# Mutations in a minibinder against a Gluconobacter UPF0033 protein

The target is a UPF0033 domain-containing protein from Gluconobacter.

Target sequence: MTKNDINVLDVRHLICPMTTVHVRLRLDNMTSGEVINILVKGEEPRRNVASSIRSLGHEILETSGTSEAAEDYCFRVVKA

Starting binder sequence: SRRKRRRMRELMRMALNFAQSIEDKLDNGEASDDELELMADNLEELIDILRENAEDDEEAEVERVVRRQNRVIRRVRAQ

Computed backbone of the complex, before any changes:
Amino acid sequence: MTKNDINVLDVRHLICPMTTVHVRLRLDNMTSGEVINILVKGEEPRRNVASSIRSLGHEILETSGTSEAAEDYCFRVVKA
Amino acid sequence: SRRKRRRMRELMRMALNFAQSIEDKLDNGEASDDELELMADNLEELIDILRENAEDDEEAEVERVVRRQNRVIRRVRAQ
């Protein structure tokens, strides 16, 4: 049995503070050590979500952007 | 639990700040009707989240916050 699914939370269609609310709630329901990919759109949500994740004590392993014009970002996060 | 109570307080703070942002935009004419309606819809979702996560001893405070939020939503939808 293969366990290879990656958690994804897509908040690209939400506005602040709802982006942060949904990120907080998802991380609260995860167990320590679990990994999630969080999709955000826009510079303001990118900064706010990253700040929230760090203030809650979780670790951002990597941030990747797919397009400058689309302002799409993906955070790979480990639940503390 | 202590963790759930801290979460609830933070969610209520976020709701109050969000409603204040909506009111500021209404007062100053800084947002389109479409933007305001989207914000009001999202505030309504946040109200639902508050109610879903309130423990018995938090219900009265949550309802006070919700009443304030509902006034803001009604103001957006009446314009």

All the structures and binding effects described here are computed predictions, and none has been measured at the bench.

1. We begin with F to Y at position 18, in the binder's first helix, where the phenylalanine ring rests against the target's P17. This mutant is predicted to be a much weaker binder than the starting design, which remains our baseline. It has no reliable placement on the target, so there are no new contacts to read. Tyrosine adds only a hydroxyl, and I suspect that the tip of the ring has either no room for it or no hydrogen-bonding partner to offset its burial.

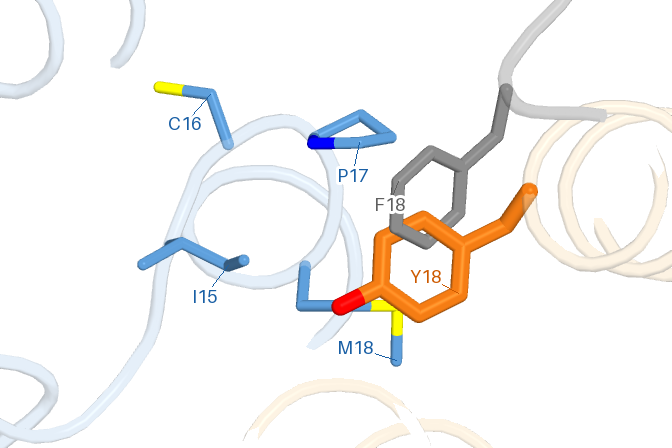
F to Y at binder position 18 beside target I15, C16, P17 and M18, with the old side chain in gray, the new one in orange and the target's residues in blue. These views use one predicted model apiece and draw its polar contacts as dashes; the text counts only contacts that most of the models share.

2. Next is L to M at position 38, in the second helix, where the leucine lies against the target's I15. With this mutation, predicted binding is essentially unaffected, and the baseline keeps its leucine. The methionine meets I15 as well. Both side chains are nonpolar and similar in volume, so this contact seems to tolerate a change of shape when the chemistry is preserved.

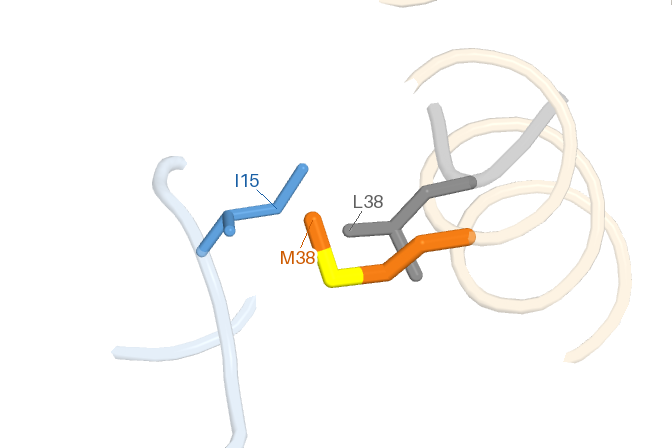
L to M at binder position 38, shown with target I15.

3. This mutant has F to V at position 18, replacing the ring that sits on the target's P17 with a small, branched side chain. Going by the prediction, binding probably deteriorates sharply, and the baseline stands. No trustworthy arrangement of the two chains emerges. Valine is hydrophobic, but it may be too short to cover the proline, and branching at the beta carbon also makes it a poorer fit for a helix.

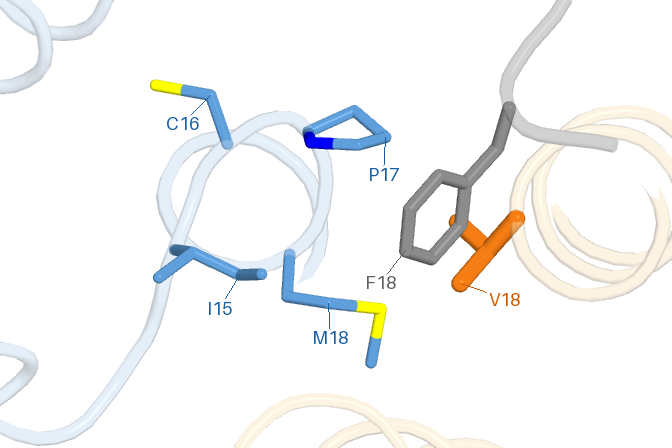
F to V at binder position 18, shown with target I15, C16, P17 and M18.

4. Now we have F to I at position 18, which offers the target's P17 a side chain one carbon larger than valine in place of the ring. My expectation from the modelling is that this greatly weakens binding, so F18 stays. Once more the binder cannot be placed with confidence. Taken with tyrosine and valine, the result suggests that the site prefers a flat, wholly nonpolar ring, a common partner for proline.

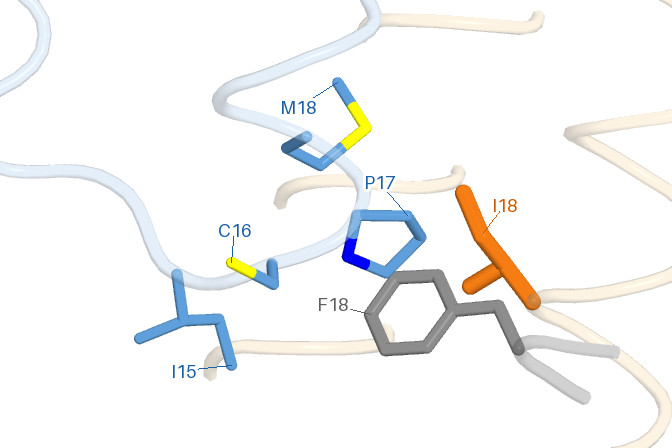
F to I at binder position 18, shown with target I15, C16, P17 and M18.

5. Two mutations come together in the second helix, E to Q at position 45 and I to N at position 49. The binder's E45 leans on target M18 and hydrogen bonds to target H22, while its I49 touches target L25. The double mutant is computed to be a far weaker binder than the baseline and is set aside. Its docking is too uncertain to interpret. Removing the charge could weaken the bond to the histidine, and asparagine is a polar partner for a leucine, but I cannot tell how the blame divides between them.

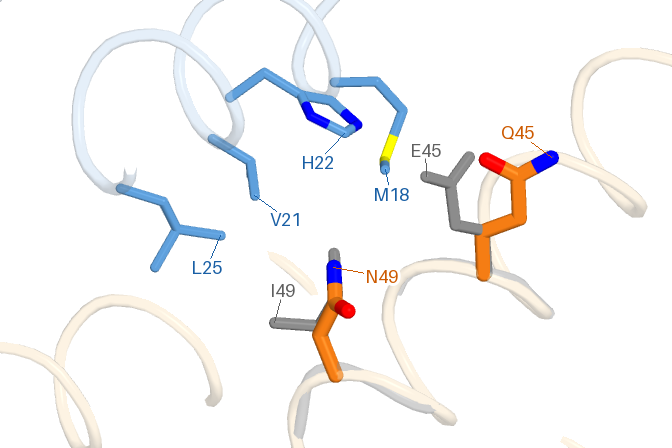
E to Q at binder position 45 and I to N at position 49, with the mutant laid onto the earlier design's pose beside target M18, V21, H22 and L25.

6. Back in the first helix, we take R to I at position 7. The arginine lies against the target's L25 and D28 and forms a salt bridge with that aspartate. Under this mutation, modelled binding is much worse, and the baseline is unchanged. There is no dependable complex to inspect. Isoleucine cannot make the salt bridge, but its beta-branched shape may also suit this helical site poorly, so I would not put the loss down to charge alone.

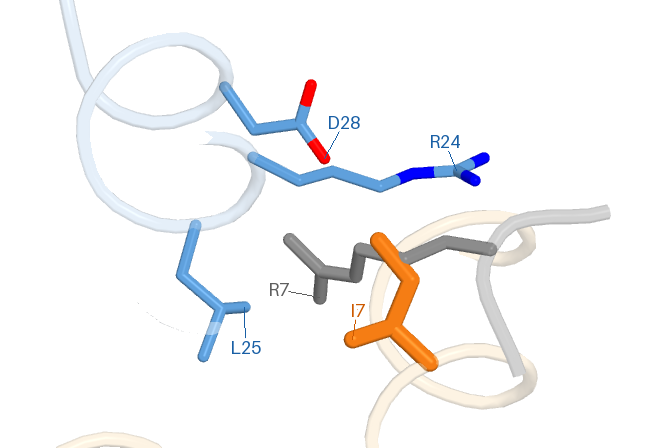
R to I at binder position 7, shown with target R24, L25 and D28.

7. One turn along the same helix comes E to D at position 10, where the glutamate forms a salt bridge with the target's R24. For this mutant, binding is predicted to improve greatly, and it becomes the baseline. The binder's D10 retains the salt bridge and now also nestles against R24. Aspartate carries the same charge on a side chain one methylene shorter, which plausibly gives a snugger ion pair with less flexibility to lose on binding.

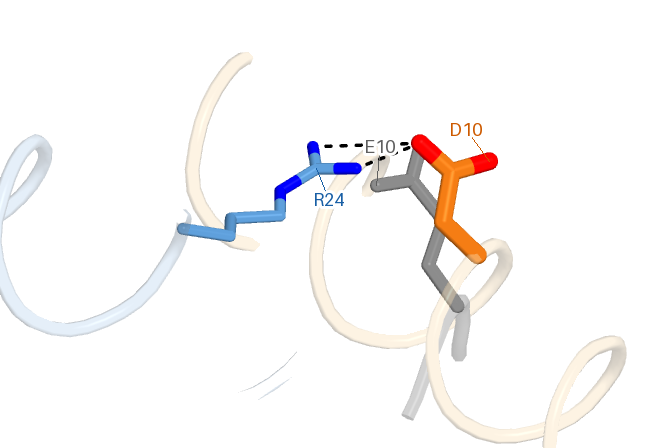
E to D at binder position 10, shown with target R24.

8. With D10 in the binder, the next mutation is L to K at position 38, the leucine that contacts the target's I15. I expect from the calculation that this weakens binding, and it is not carried forward. The lysine gives up I15 and only grazes the target's H13. Since methionine holds the I15 contact at no apparent cost, the likely problem is the charged tip, which favors water over a nonpolar neighbor.

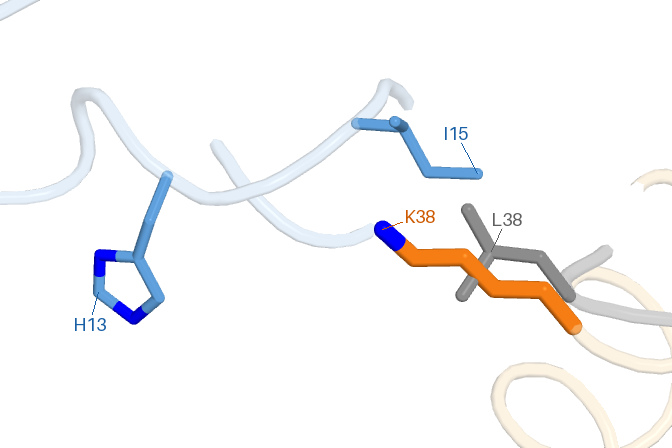
L to K at binder position 38, shown with target H13 and I15.

9. Here we have R to L at position 7. In the current baseline, the arginine runs alongside the target's R24 and L25 and pairs with its D28. The leucine mutant is predicted to be a stronger binder and takes over as the baseline. L7 sits against target R24 and D28, while the binder's K4 picks up a salt bridge to D28 and its R6 gains a contact with target L56. Leucine may be supplying the packing while a neighbor supplies the charge. It also suits a helix better than isoleucine does, though the isoleucine mutant still had E10, so the two are not strictly comparable.

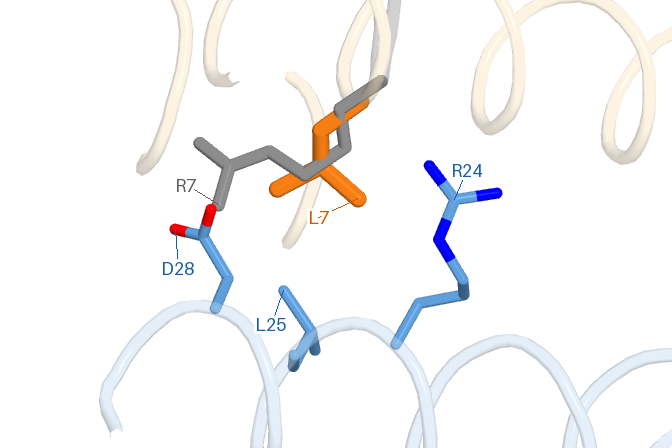
R to L at binder position 7, shown with target R24, L25 and D28.

10. This mutant swaps two residues of the first helix, with M to F at position 14 and F to M at position 18. In the baseline, M14 touches the target's P17 and T20, and F18 touches the same proline. With the swap, computed binding is much worse, so neither mutation is kept. F14 reaches target P17, T20 and V21, and the new methionine still meets P17, but the binder's N42 loses touch with target I15. Those contacts hardly explain so large a drop. Losing the ring at position 18 would fit the earlier mutants, although a rigid ring at 14 could also shift how the helices sit.

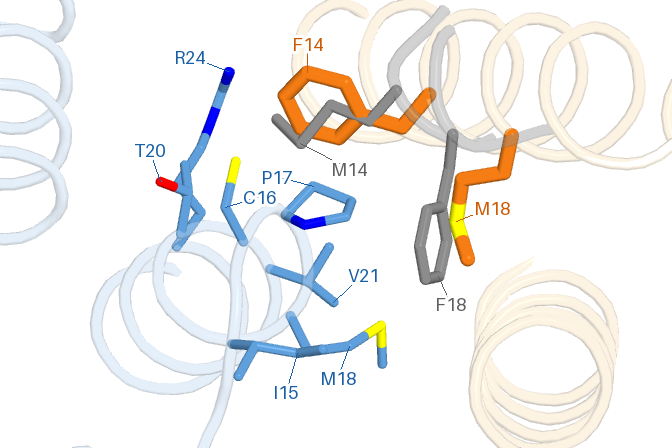
M to F at binder position 14 and F to M at position 18, shown with target residues including I15, P17, T20 and V21.

11. Near the binder's N terminus we take K to G at position 4, the lysine now paired with the target's D28. Predicted binding persists more or less unchanged, and the baseline keeps K4. The glycine makes no lasting contact with the target. That salt bridge therefore seems to be worth little, as is often true of exposed ion pairs, and it is unlikely to be the main reason for the gain in mutant 9.

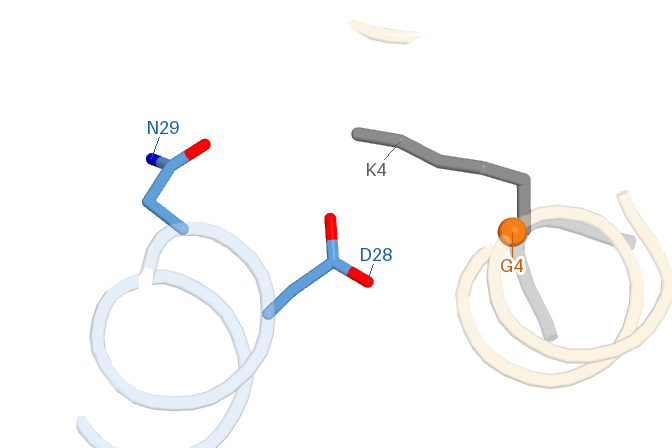
K to G at binder position 4, shown with target D28 and N29.

12. The next mutation is L to A at position 7, where the leucine rests on the target's R24 and D28. My reading of the prediction is that this weakens binding severely, and L7 stays in the baseline. Alanine only brushes those two residues. The binder's K4 also loses its salt bridge to D28, and its R6 leaves both target L56 and the like-charged target R24. Because alanine is good for a helix and the K4 bridge appears dispensable, I infer that position 7 needs enough bulk to seat this end of the helix on the target.

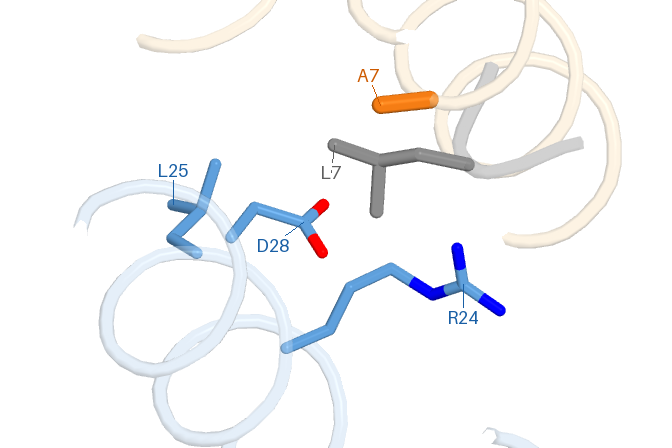
L to A at binder position 7, shown with target R24, L25 and D28.

13. Now L to R at position 7 comes together with N to S at position 42, in the second helix. The leucine contacts the target's R24 and D28, and the asparagine contacts its I15 and M18. This double mutant is modelled as a stronger binder, and both mutations pass into the baseline. R7 again lies along target R24 and L25 and bridges to D28, while the binder's K4 and R6 give up their respective contacts with target D28 and L56. S42 touches the same residues as the asparagine did. This design differs from mutant 7 only by the serine, yet it outranks mutant 9, which itself outranks mutant 7, so the serine appears to help. The contacts do not show why, though a smaller side chain may fit more comfortably against I15 and M18. Whether arginine beats leucine once S42 is present is not tested.

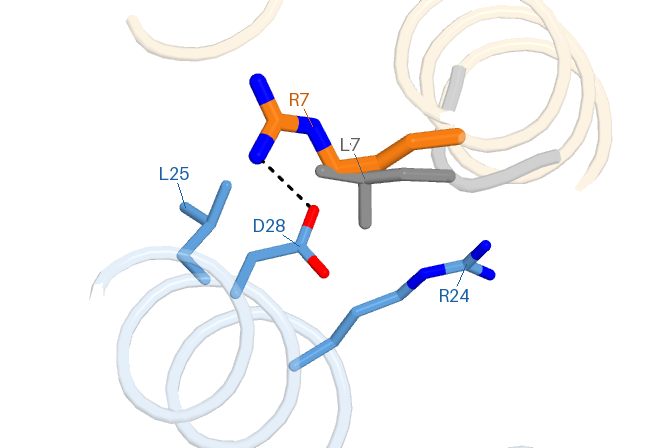
L to R at binder position 7, shown with target R24, L25 and D28.

14. A turn further along the second helix is L to V at position 46, where the leucine fits against the target's M18 and V21. Under this mutation, predicted binding is far worse, and the baseline holds. The mutant settles into no convincing position on the target. Valine is shorter and branches closer to the backbone, so it probably cannot span both residues and would leave a gap in the hydrophobic middle of the interface.

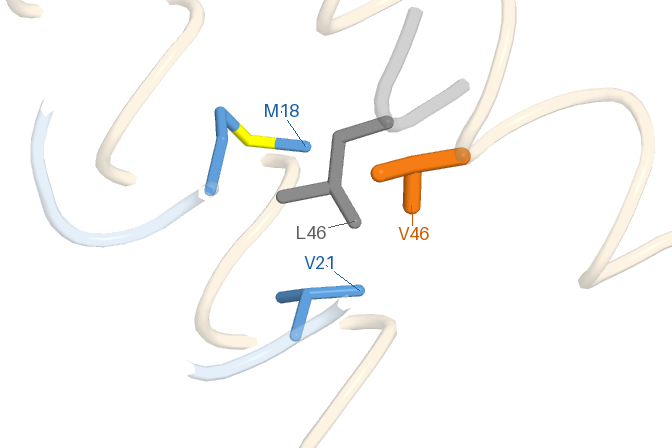
L to V at binder position 46, shown with target M18 and V21.

15. In the third helix we have D to G at position 57, an aspartate with no persistent contact to the target. For this mutant, binding is expected to stay about the same, and D57 is retained. Glycine does not engage the target either. It can loosen a helix, but any such effect here apparently does not reach the binding face.

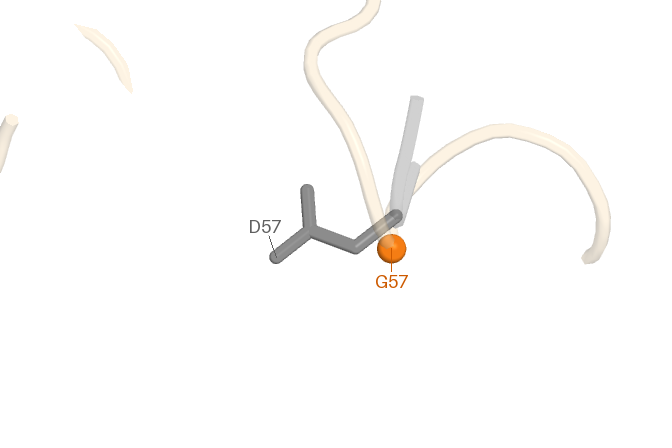
D to G at binder position 57, with no target residue near enough to be drawn.

16. This mutant carries E to L at position 37, in the second helix, where the glutamate has no regular partner on the target. My guess from the computed result is that it leaves binding about where it was, and the baseline keeps E37. The leucine finds no partner either. Adjacent residues in a helix point about a hundred degrees apart, so although the binder's L38 meets the target, position 37 presumably faces elsewhere.

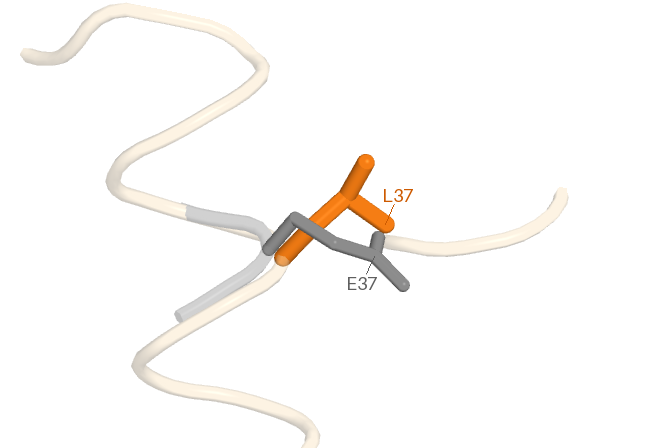
E to L at binder position 37, with no target residue near enough to be drawn.

The best design overall is mutant 13, which has a confidently modelled interface and is predicted to bind far better than the starting design. Because position 7 returns to arginine, its only net mutations are E to D at position 10 and N to S at position 42.

Final binder sequence: SRRKRRRMRDLMRMALNFAQSIEDKLDNGEASDDELELMADSLEELIDILRENAEDDEEAEVERVVRRQNRVIRRVRAQ

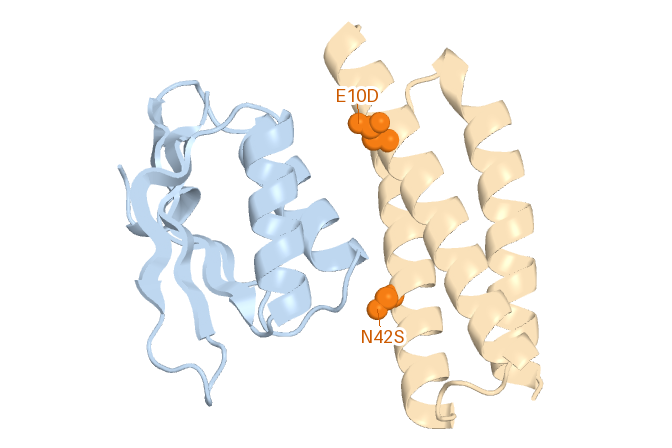
The whole final complex, with the target in pale blue, the binder in pale orange and the side chains that differ from the start as orange spheres.

For this target, the predictions favor a binder whose first two helices cover the nonpolar patch formed by target I15, P17, M18, V21 and L25. From the binder's first helix, F18 sits on P17, and L11 and M14 meet V21. From its second, L38 and M39 cover I15, L46 spans M18 and V21, and I49 meets L25. Shape appears to matter most at position 18, which prefers phenylalanine, and position 46, which prefers the reach of leucine. Position 38 accepts leucine or methionine, and position 42 does better with a small serine than with asparagine.

Around that patch, the predictions favor a short acidic side chain at binder position 10 to pair with target R24, and arginine or leucine at position 7 to lie against target R24 and engage D28. In the final model, the binder's R3 and R7 both form salt bridges with D28, and its E45 hydrogen bonds to target H22.

The binder substitutions that the predictions argue against are tyrosine, valine or isoleucine at 18, the swap of residues 14 and 18, alanine or isoleucine at 7, lysine at 38, valine at 46, and glutamine at 45 combined with asparagine at 49. The mutations tried at positions 4, 37 and 57 make little predicted difference. The favored approach is to preserve the hydrophobic contacts and adjust the length of the polar side chains beside them.